Biochemist: What is the starting design, and how does it sit?

Structural biologist: It is a nanobody modelled against the Bacteroidota undecaprenyl-phosphate Ara4FN transferase, possibly just one domain of it. Every structure and binding verdict here comes from computation, not experiment.

Biochemist: These are the sequences, each numbered sequentially rather than by an antibody scheme.

Target: MMQISVIIPLLNERESLNELHRWIAEVMRKNAFSYEIIFIDDGSTDGSWNEIKRIAAEDNQVKGIRFLKNYGKSQALNIGFKKSKR

Nanobody: QVKLEESGGGSVQTGGSLRLTCAASGRTSSIYAMGWFRQAPGKEREFVSGILLSDGSTGYADSVKGRFTISRDNAKNTVDLQMNSLKPEDTAIYYCAARSEIRIGGIYILSSYWGQGTQVTVSS

Predicted structure:
């Protein structure tokens, strides 16, 4: 079984998070992958972090990290890789 | 530093009811959600029901909607799962889960805590 870590840096993506999560989970389950999803909130102010918390409460494959201020996608990716189980 | 203890599992006939309870102790101030997952033999652990502690909103897996009710005590870090109209397909180990938000410096990290699990068996 292939294990995959999907690392998603984001900023102010509240409206798309649920659809994105459902799509990734569907793809992973259809292909019988063992997976995790790591959302990295780069300082959102639009409720994105609350949506990540809600998603994580219902899907134990979902992990979340939030920065208190914006660091840019490359910095968020570096921290996501360090927290990855790969 | 959060400890979860489940109780209320057991065996019941199809159509019966059981009530599970989960108590959280330790450093519970960071918990933002509590709920239940289950795992049948040979299957992946799946979400059953959860409650957000901030506003009391609840979620249910489609397979249990209308049969299971999650509730939280006002003054306690406990959650209950009332399971009615039980089916053989509900047979599984039920795990209490708590979700915490932990701040480390300039970063918030979501963490999960799990109980040891309690067996629920529904016979035909």
């Amino acid at each position: 079984m292939m294990q995959i870590s999907v690392i998603i840096p984001l900023l102010n993506e509240r409206e798309s998070l649920n659809e994105l999560h459902r799509w990734i989970a569907e793809v992973m389950r259809k292909n019988a992958f063992s997976y995790e999803i790591i959302f990295i909130d780069d300082g959102s102010t639009d409720g994105s972090w609350n949506e990540i918390k809600r998603i994580a409460a219902e899907d134990n494959q979902v992990k979340g990290i939030r920065f208190l201020k914006n660091y840019g996608k490359s910095q968020a990716l570096n921290i996501g890789f360090k927290k990855s189980k790969r | 530093q959060v400890k979860l203890e489940e109780s209320g599992g057991g065996s019941v006939q199809t159509g019966g009811s059981l009530r599970l309870t989960c108590a959280a102790s330790g450093r519970t101030s960071s918990i933002y959600a509590m709920g239940w997952f289950r795992q049948a033999p040979g299957k992946e652990r799946e979400f059953v029901s959860g409650i957000l502690l901030s506003d009391g909103s609840t979620g249910y897996a489609d397979s249990v909607k209308g049969r299971f009710t999650i509730s939280r005590d006002n003054a306690k870090n406990t959650v209950d799962l009332q399971m009615n109209s039980l089916k053989p397909e509900d047979t599984a180990i039920y795990y209490c889960a708590a979700r915490s938000e932990i701040r480390i410096g300039g970063i918030y990290i979501l963490s999960s805590y799990w109980g040891q699990g309690t067996q629920v068996t529904v016979s035909s």

Structural biologist: The binder's CDR3 runs along a target strand, with Gly106, Tyr108 and Leu110 forming backbone hydrogen bonds to Leu68, Arg66 and Gly64, respectively. Its Tyr32, Leu52, Arg99 and Glu101 meet the target helix spanning Trp49 to Glu58, while framework aromatics cover the target's Glu58 and Asn60. This is our template until a step improves on it.

Biochemist: What does tyrosine 32 to tryptophan do in CDR1?

Structural biologist: It matches the template in silico. The larger ring gives up a hydrogen bond to the target's Lys53 backbone but still rests on that residue and reaches Ala57. The binder's Glu101 and Tyr108 lose some packing. We keep tyrosine.

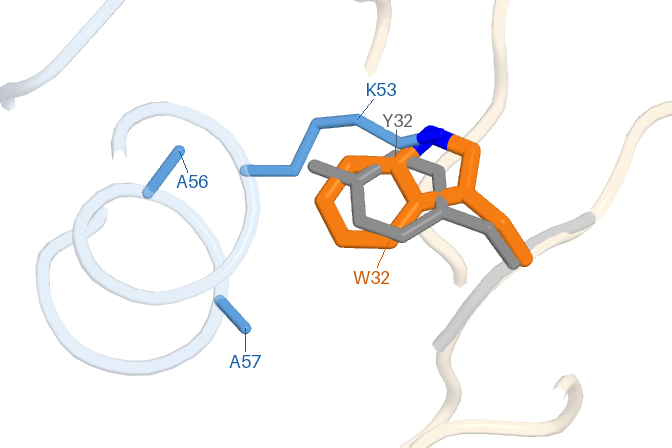
Tyrosine 32 to tryptophan near Lys53, Ala56 and Ala57, with the old side chain gray, the new orange and target residues blue. Only one of the repeated predictions is pictured each time, with dashes for its possible hydrogen bonds; the text counts only contacts that most of the models share.

Biochemist: And tyrosine 108 to phenylalanine, in CDR3?

Structural biologist: The computed outcome is level, so Tyr108 stays. Both rings lie against the target's Trp49, Arg66 and Leu68 with the same backbone pairing, suggesting the hydroxyl adds little.

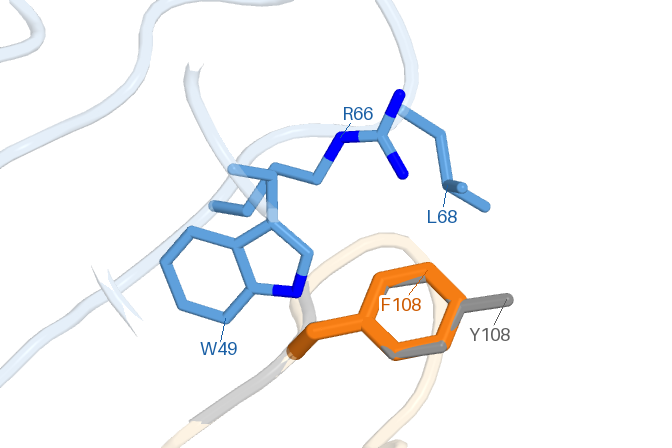
Tyrosine 108 to phenylalanine beside the target's Trp49, Arg66 and Leu68.

Biochemist: What about isoleucine 109 to glutamine with leucine 110 to histidine?

Structural biologist: That pair underperforms badly in silico and is dropped. Ile109 only grazes the target, whereas Leu110 nestles against its Trp49, Lys53 and Gly64. The mutant has no reliable pose. A polar ring may suit that greasy patch poorly, but either mutation could be responsible.

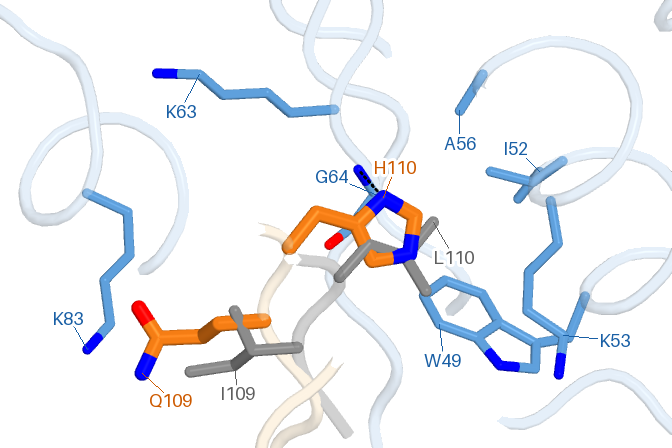
Isoleucine 109 to glutamine and leucine 110 to histidine, with target residues including Trp49, Lys53, Gly64 and Lys83.

Biochemist: How does isoleucine 107 to glutamate fare?

Structural biologist: It outperforms the template in silico and replaces it. Isoleucine leans on the target's Phe67. Glutamate keeps that contact, adds Ile65 and forms a salt bridge with Lys83, so either its reach or its charge may help.

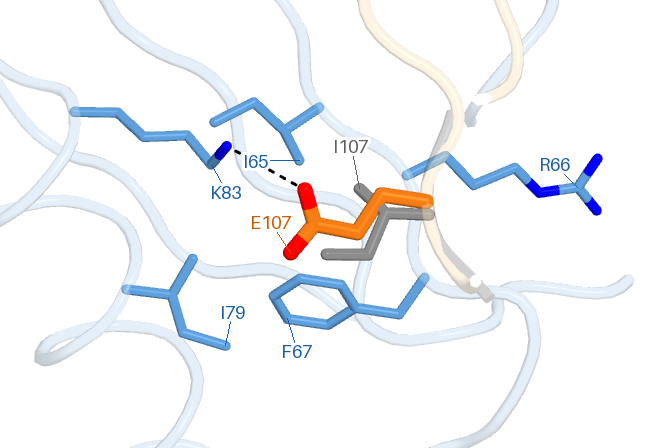
Isoleucine 107 to glutamate near the target's Ile65, Phe67 and Lys83.

Biochemist: Suppose we combine arginine 103 to methionine with glutamate 107 to glutamine.

Structural biologist: The prediction is a tie, and the template stands. Methionine settles on the target's Leu68, which arginine only brushes. Glutamine retains Ile65 and Phe67 without the salt bridge. Either the bridge is dispensable or methionine compensates.

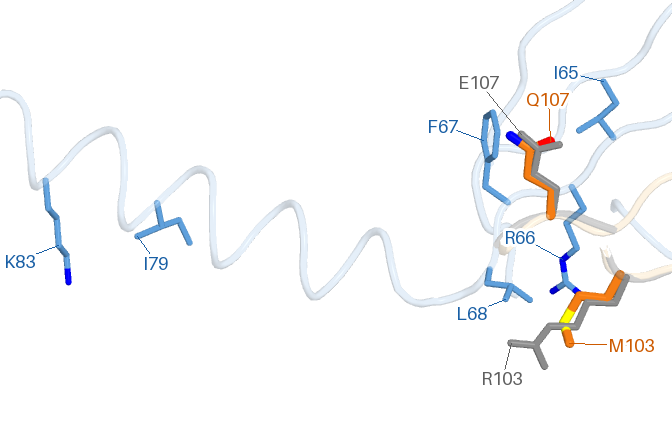
Arginine 103 to methionine and glutamate 107 to glutamine near the target's Ile65, Phe67, Leu68 and Lys83.

Biochemist: And glycine 59 to tyrosine, in CDR2, with arginine 103 to tryptophan?

Structural biologist: This step underperforms in silico and is discarded. Where the old residues scarcely touch the target, tyrosine now meets its Arg54 and Glu58, and tryptophan its Leu68. The binder's Arg99 gains contacts too, so the contacts don't explain the decline.

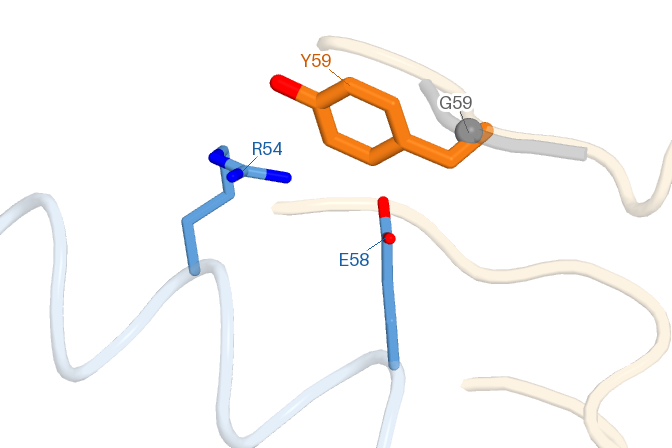
Glycine 59 to tyrosine beside the target's Arg54 and Glu58.

Biochemist: What happens with leucine 110 to isoleucine?

Structural biologist: It holds even in silico. Isoleucine preserves leucine's contacts and adds the target's Ile52 and Ala56, so this patch seems to accept either branched hydrophobe. Leucine remains.

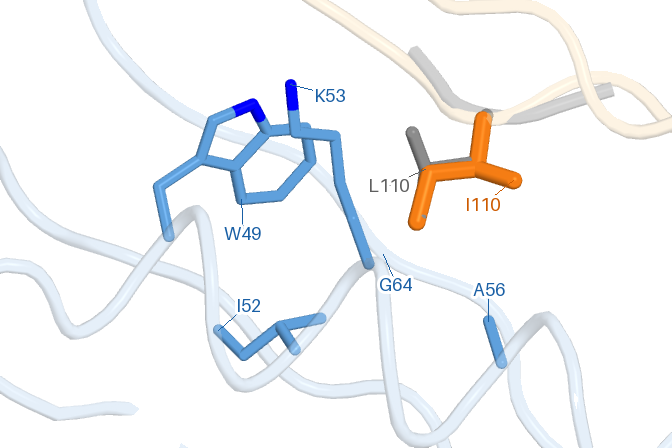
Leucine 110 to isoleucine among the target's Trp49, Ile52, Lys53, Ala56 and Gly64.

Biochemist: And arginine 103 to leucine on its own?

Structural biologist: There is no real computed change, so arginine stays. Both side chains merely skim the target's Leu68, and the charge appears unimportant.

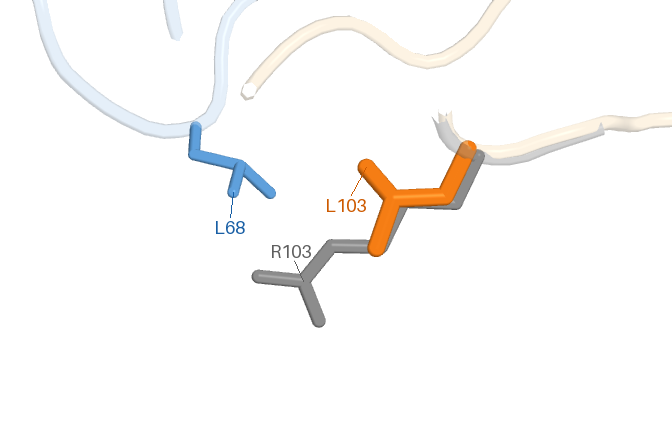
Arginine 103 to leucine near the target's Leu68.

Biochemist: What about tyrosine 108 to leucine plus serine 111 to glutamate?

Structural biologist: Together they outperform the template in silico, and both carry forward. Leucine keeps tyrosine's contacts with the target's Trp49, Arg66 and Leu68, so a ring seems unnecessary. Neither residue at 111 makes lasting contact, though the binder's Arg103 now rests on Leu68. The gain has no clear source.

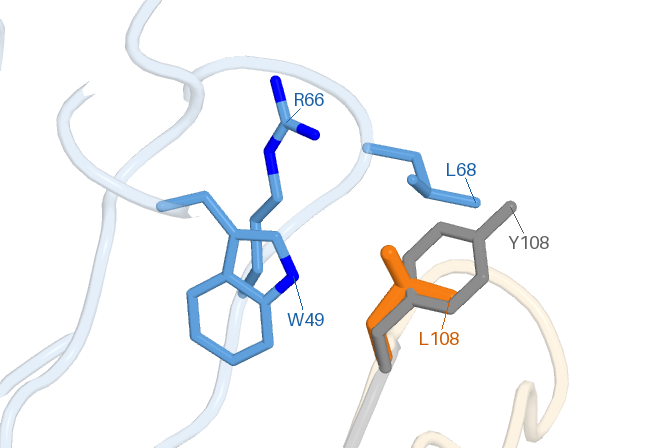
Tyrosine 108 to leucine against the target's Trp49, Arg66 and Leu68.

Biochemist: How about isoleucine 104 to glutamate, also in CDR3?

Structural biologist: It performs on a par in silico and isn't adopted. Isoleucine has no stable target contact, and glutamate only grazes Lys83, probably too loosely for the opposite charges to matter.

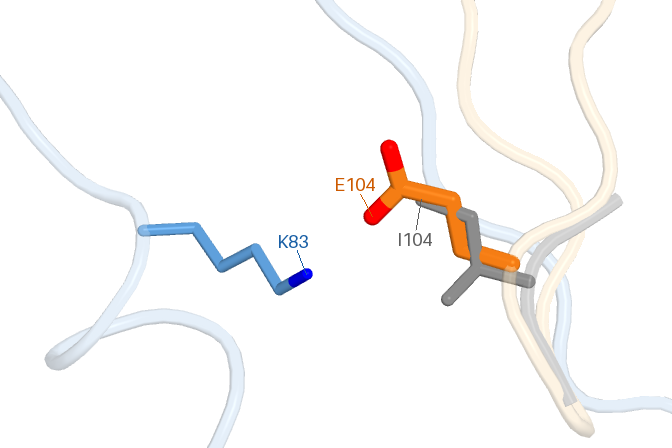
Isoleucine 104 to glutamate near the target's Lys83.

Biochemist: And glutamate 107 to tyrosine?

Structural biologist: The prediction barely moves, and Glu107 stays. In this template's model, glutamate rests on the target's Phe67 without the salt bridge, while tyrosine covers both Ile65 and Phe67. A negative charge appears optional here.

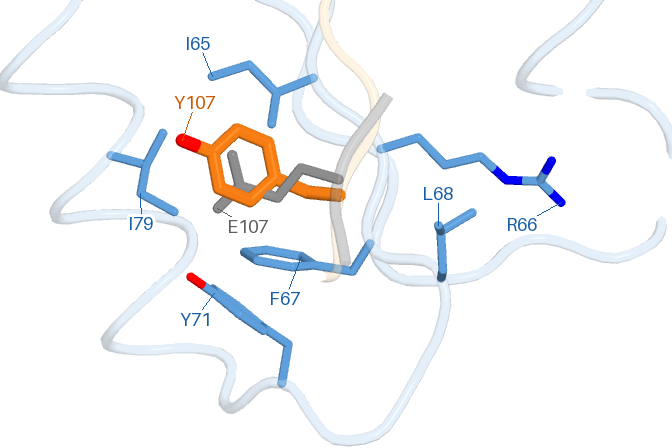
Glutamate 107 to tyrosine near the target's Ile65, Phe67 and Tyr71.

Biochemist: What does tyrosine 32 to isoleucine give?

Structural biologist: It underperforms by a wide margin in silico, so we keep tyrosine. Isoleucine still touches the target's Lys53, but the hydrogen bond goes, as does the binder's Glu101 packing there. New contacts from the binder's Asp55 and Arg99 don't rescue it. Tryptophan incurs those same losses without penalty, so the broad aromatic ring is probably what counts.

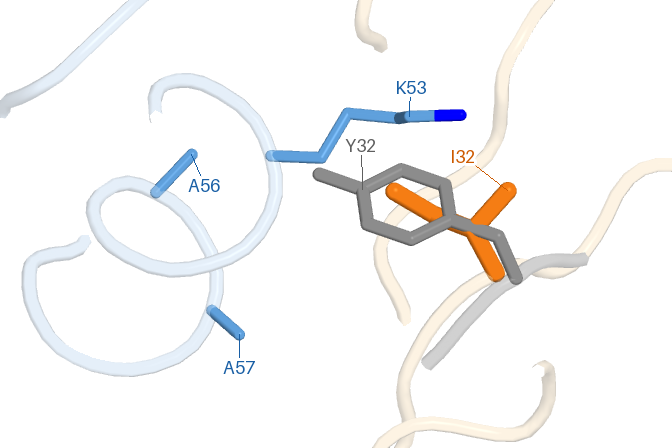
Tyrosine 32 to isoleucine beside the target's Lys53, Ala56 and Ala57.

Biochemist: And leucine 52 to isoleucine, in CDR2?

Structural biologist: It draws level in silico, leaving the template unchanged. Leucine lies against the target's Arg54, whereas isoleucine just brushes Ala57, suggesting the Arg54 contact contributes little.

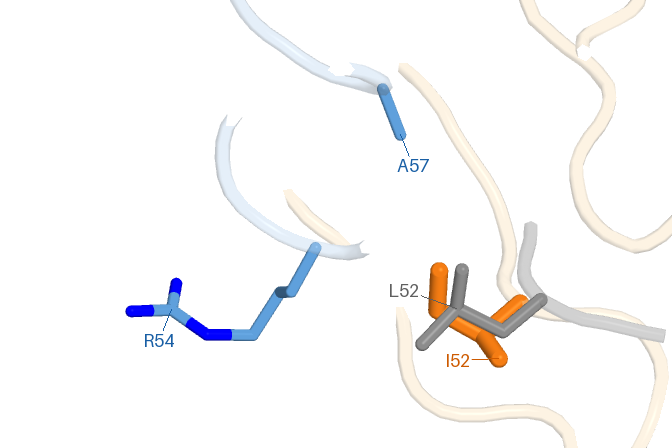
Leucine 52 to isoleucine near the target's Arg54 and Ala57.

Biochemist: What about glycine 59 to aspartate with leucine 110 to methionine?

Structural biologist: The combination underperforms heavily in silico and is set aside. Methionine keeps leucine's contacts and adds the target's Ile52, Ala56 and Lys63. Aspartate puts a negative charge against the target's Glu58, which glycine hardly touches. Repulsion is plausible, though neither mutation is tested alone.

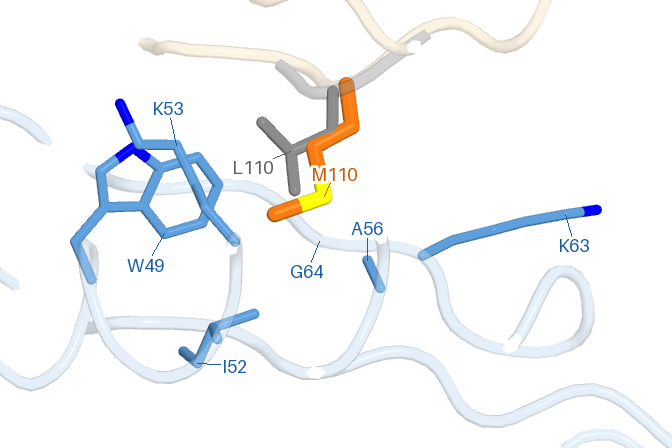
Leucine 110 to methionine among target residues including Trp49, Lys53, Lys63 and Gly64.

Biochemist: How does serine 112 to leucine do, in CDR3?

Structural biologist: This mutation outperforms the template in silico and joins it. Serine has no persistent contact, but leucine reaches the target's Asn60 loop. The binder's Arg99 also gains hydrogen bonds to the target's Asp59 and Val62 backbone. The Val62 bond appears in poorer designs too, so the Asn60 packing or Asp59 bond is the likelier cause.

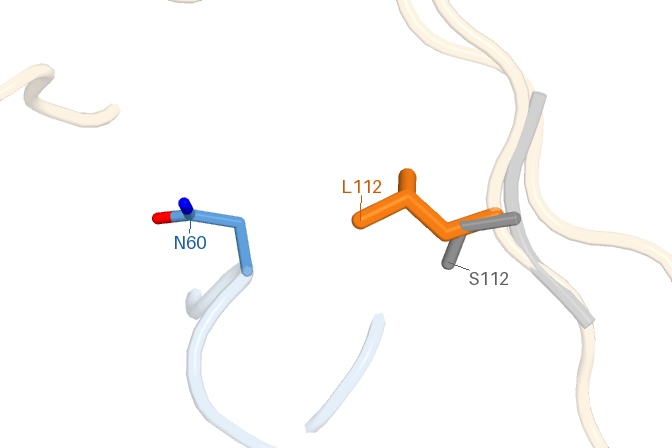
Serine 112 to leucine beside the target's Asn60.

Biochemist: And tyrosine 32 to leucine with glutamate 107 to arginine?

Structural biologist: It underperforms severely in silico and is rejected. In the template, Tyr32 holds the target's Lys53, and Glu107 again bridges to Lys83. The mutant yields no dependable pose. Losing the ring or placing a positive charge near Lys83 could each be the cause.

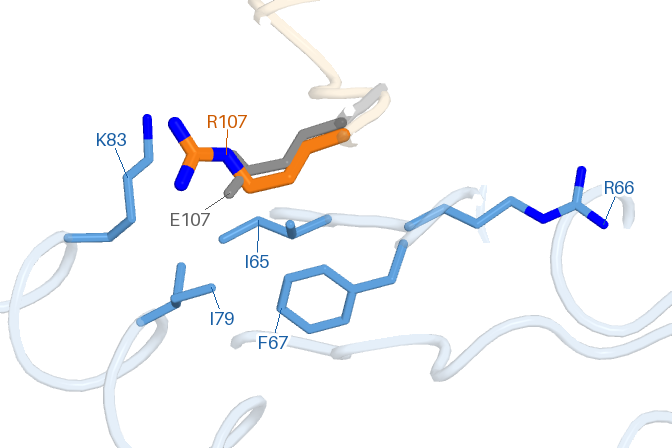
Glutamate 107 to arginine near the target's Ile65, Phe67 and Lys83.

Biochemist: Which design comes out best overall?

Structural biologist: The one combining isoleucine 107 to glutamate, tyrosine 108 to leucine, serine 111 to glutamate and serine 112 to leucine. It far outperforms the start in silico, with a confidently predicted interface.

Its sequence is: QVKLEESGGGSVQTGGSLRLTCAASGRTSSIYAMGWFRQAPGKEREFVSGILLSDGSTGYADSVKGRFTISRDNAKNTVDLQMNSLKPEDTAIYYCAARSEIRIGGELILELYWGQGTQVTVSS

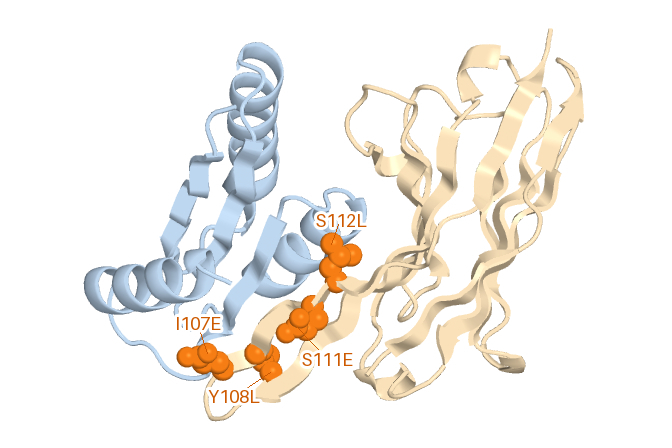
The final complex, with the target pale blue, the binder pale orange and side chains that differ from the start as orange spheres.

Biochemist: So what does this target want from a binder?

Structural biologist: The predictions favor a CDR3 paired by its backbone with the target's strand, and nonpolar side chains at binder positions 108 and 110 against the target's Trp49. They favor an aromatic ring at 32 over the target's Lys53, and leucine at 112 against its Asn60. At 107, glutamate, glutamine and tyrosine all suit the target's Ile65 and Phe67. The binder's Arg99 and Glu101 supply polar contacts to the helix, though neither is varied.

The clearest thing to avoid is isoleucine at 32. Leucine at 32, tyrosine or aspartate at 59, tryptophan at 103, arginine at 107, glutamine at 109, and histidine or methionine at 110 are only suspects, since each comes from a paired step. Extra contacts alone don't guarantee a better prediction.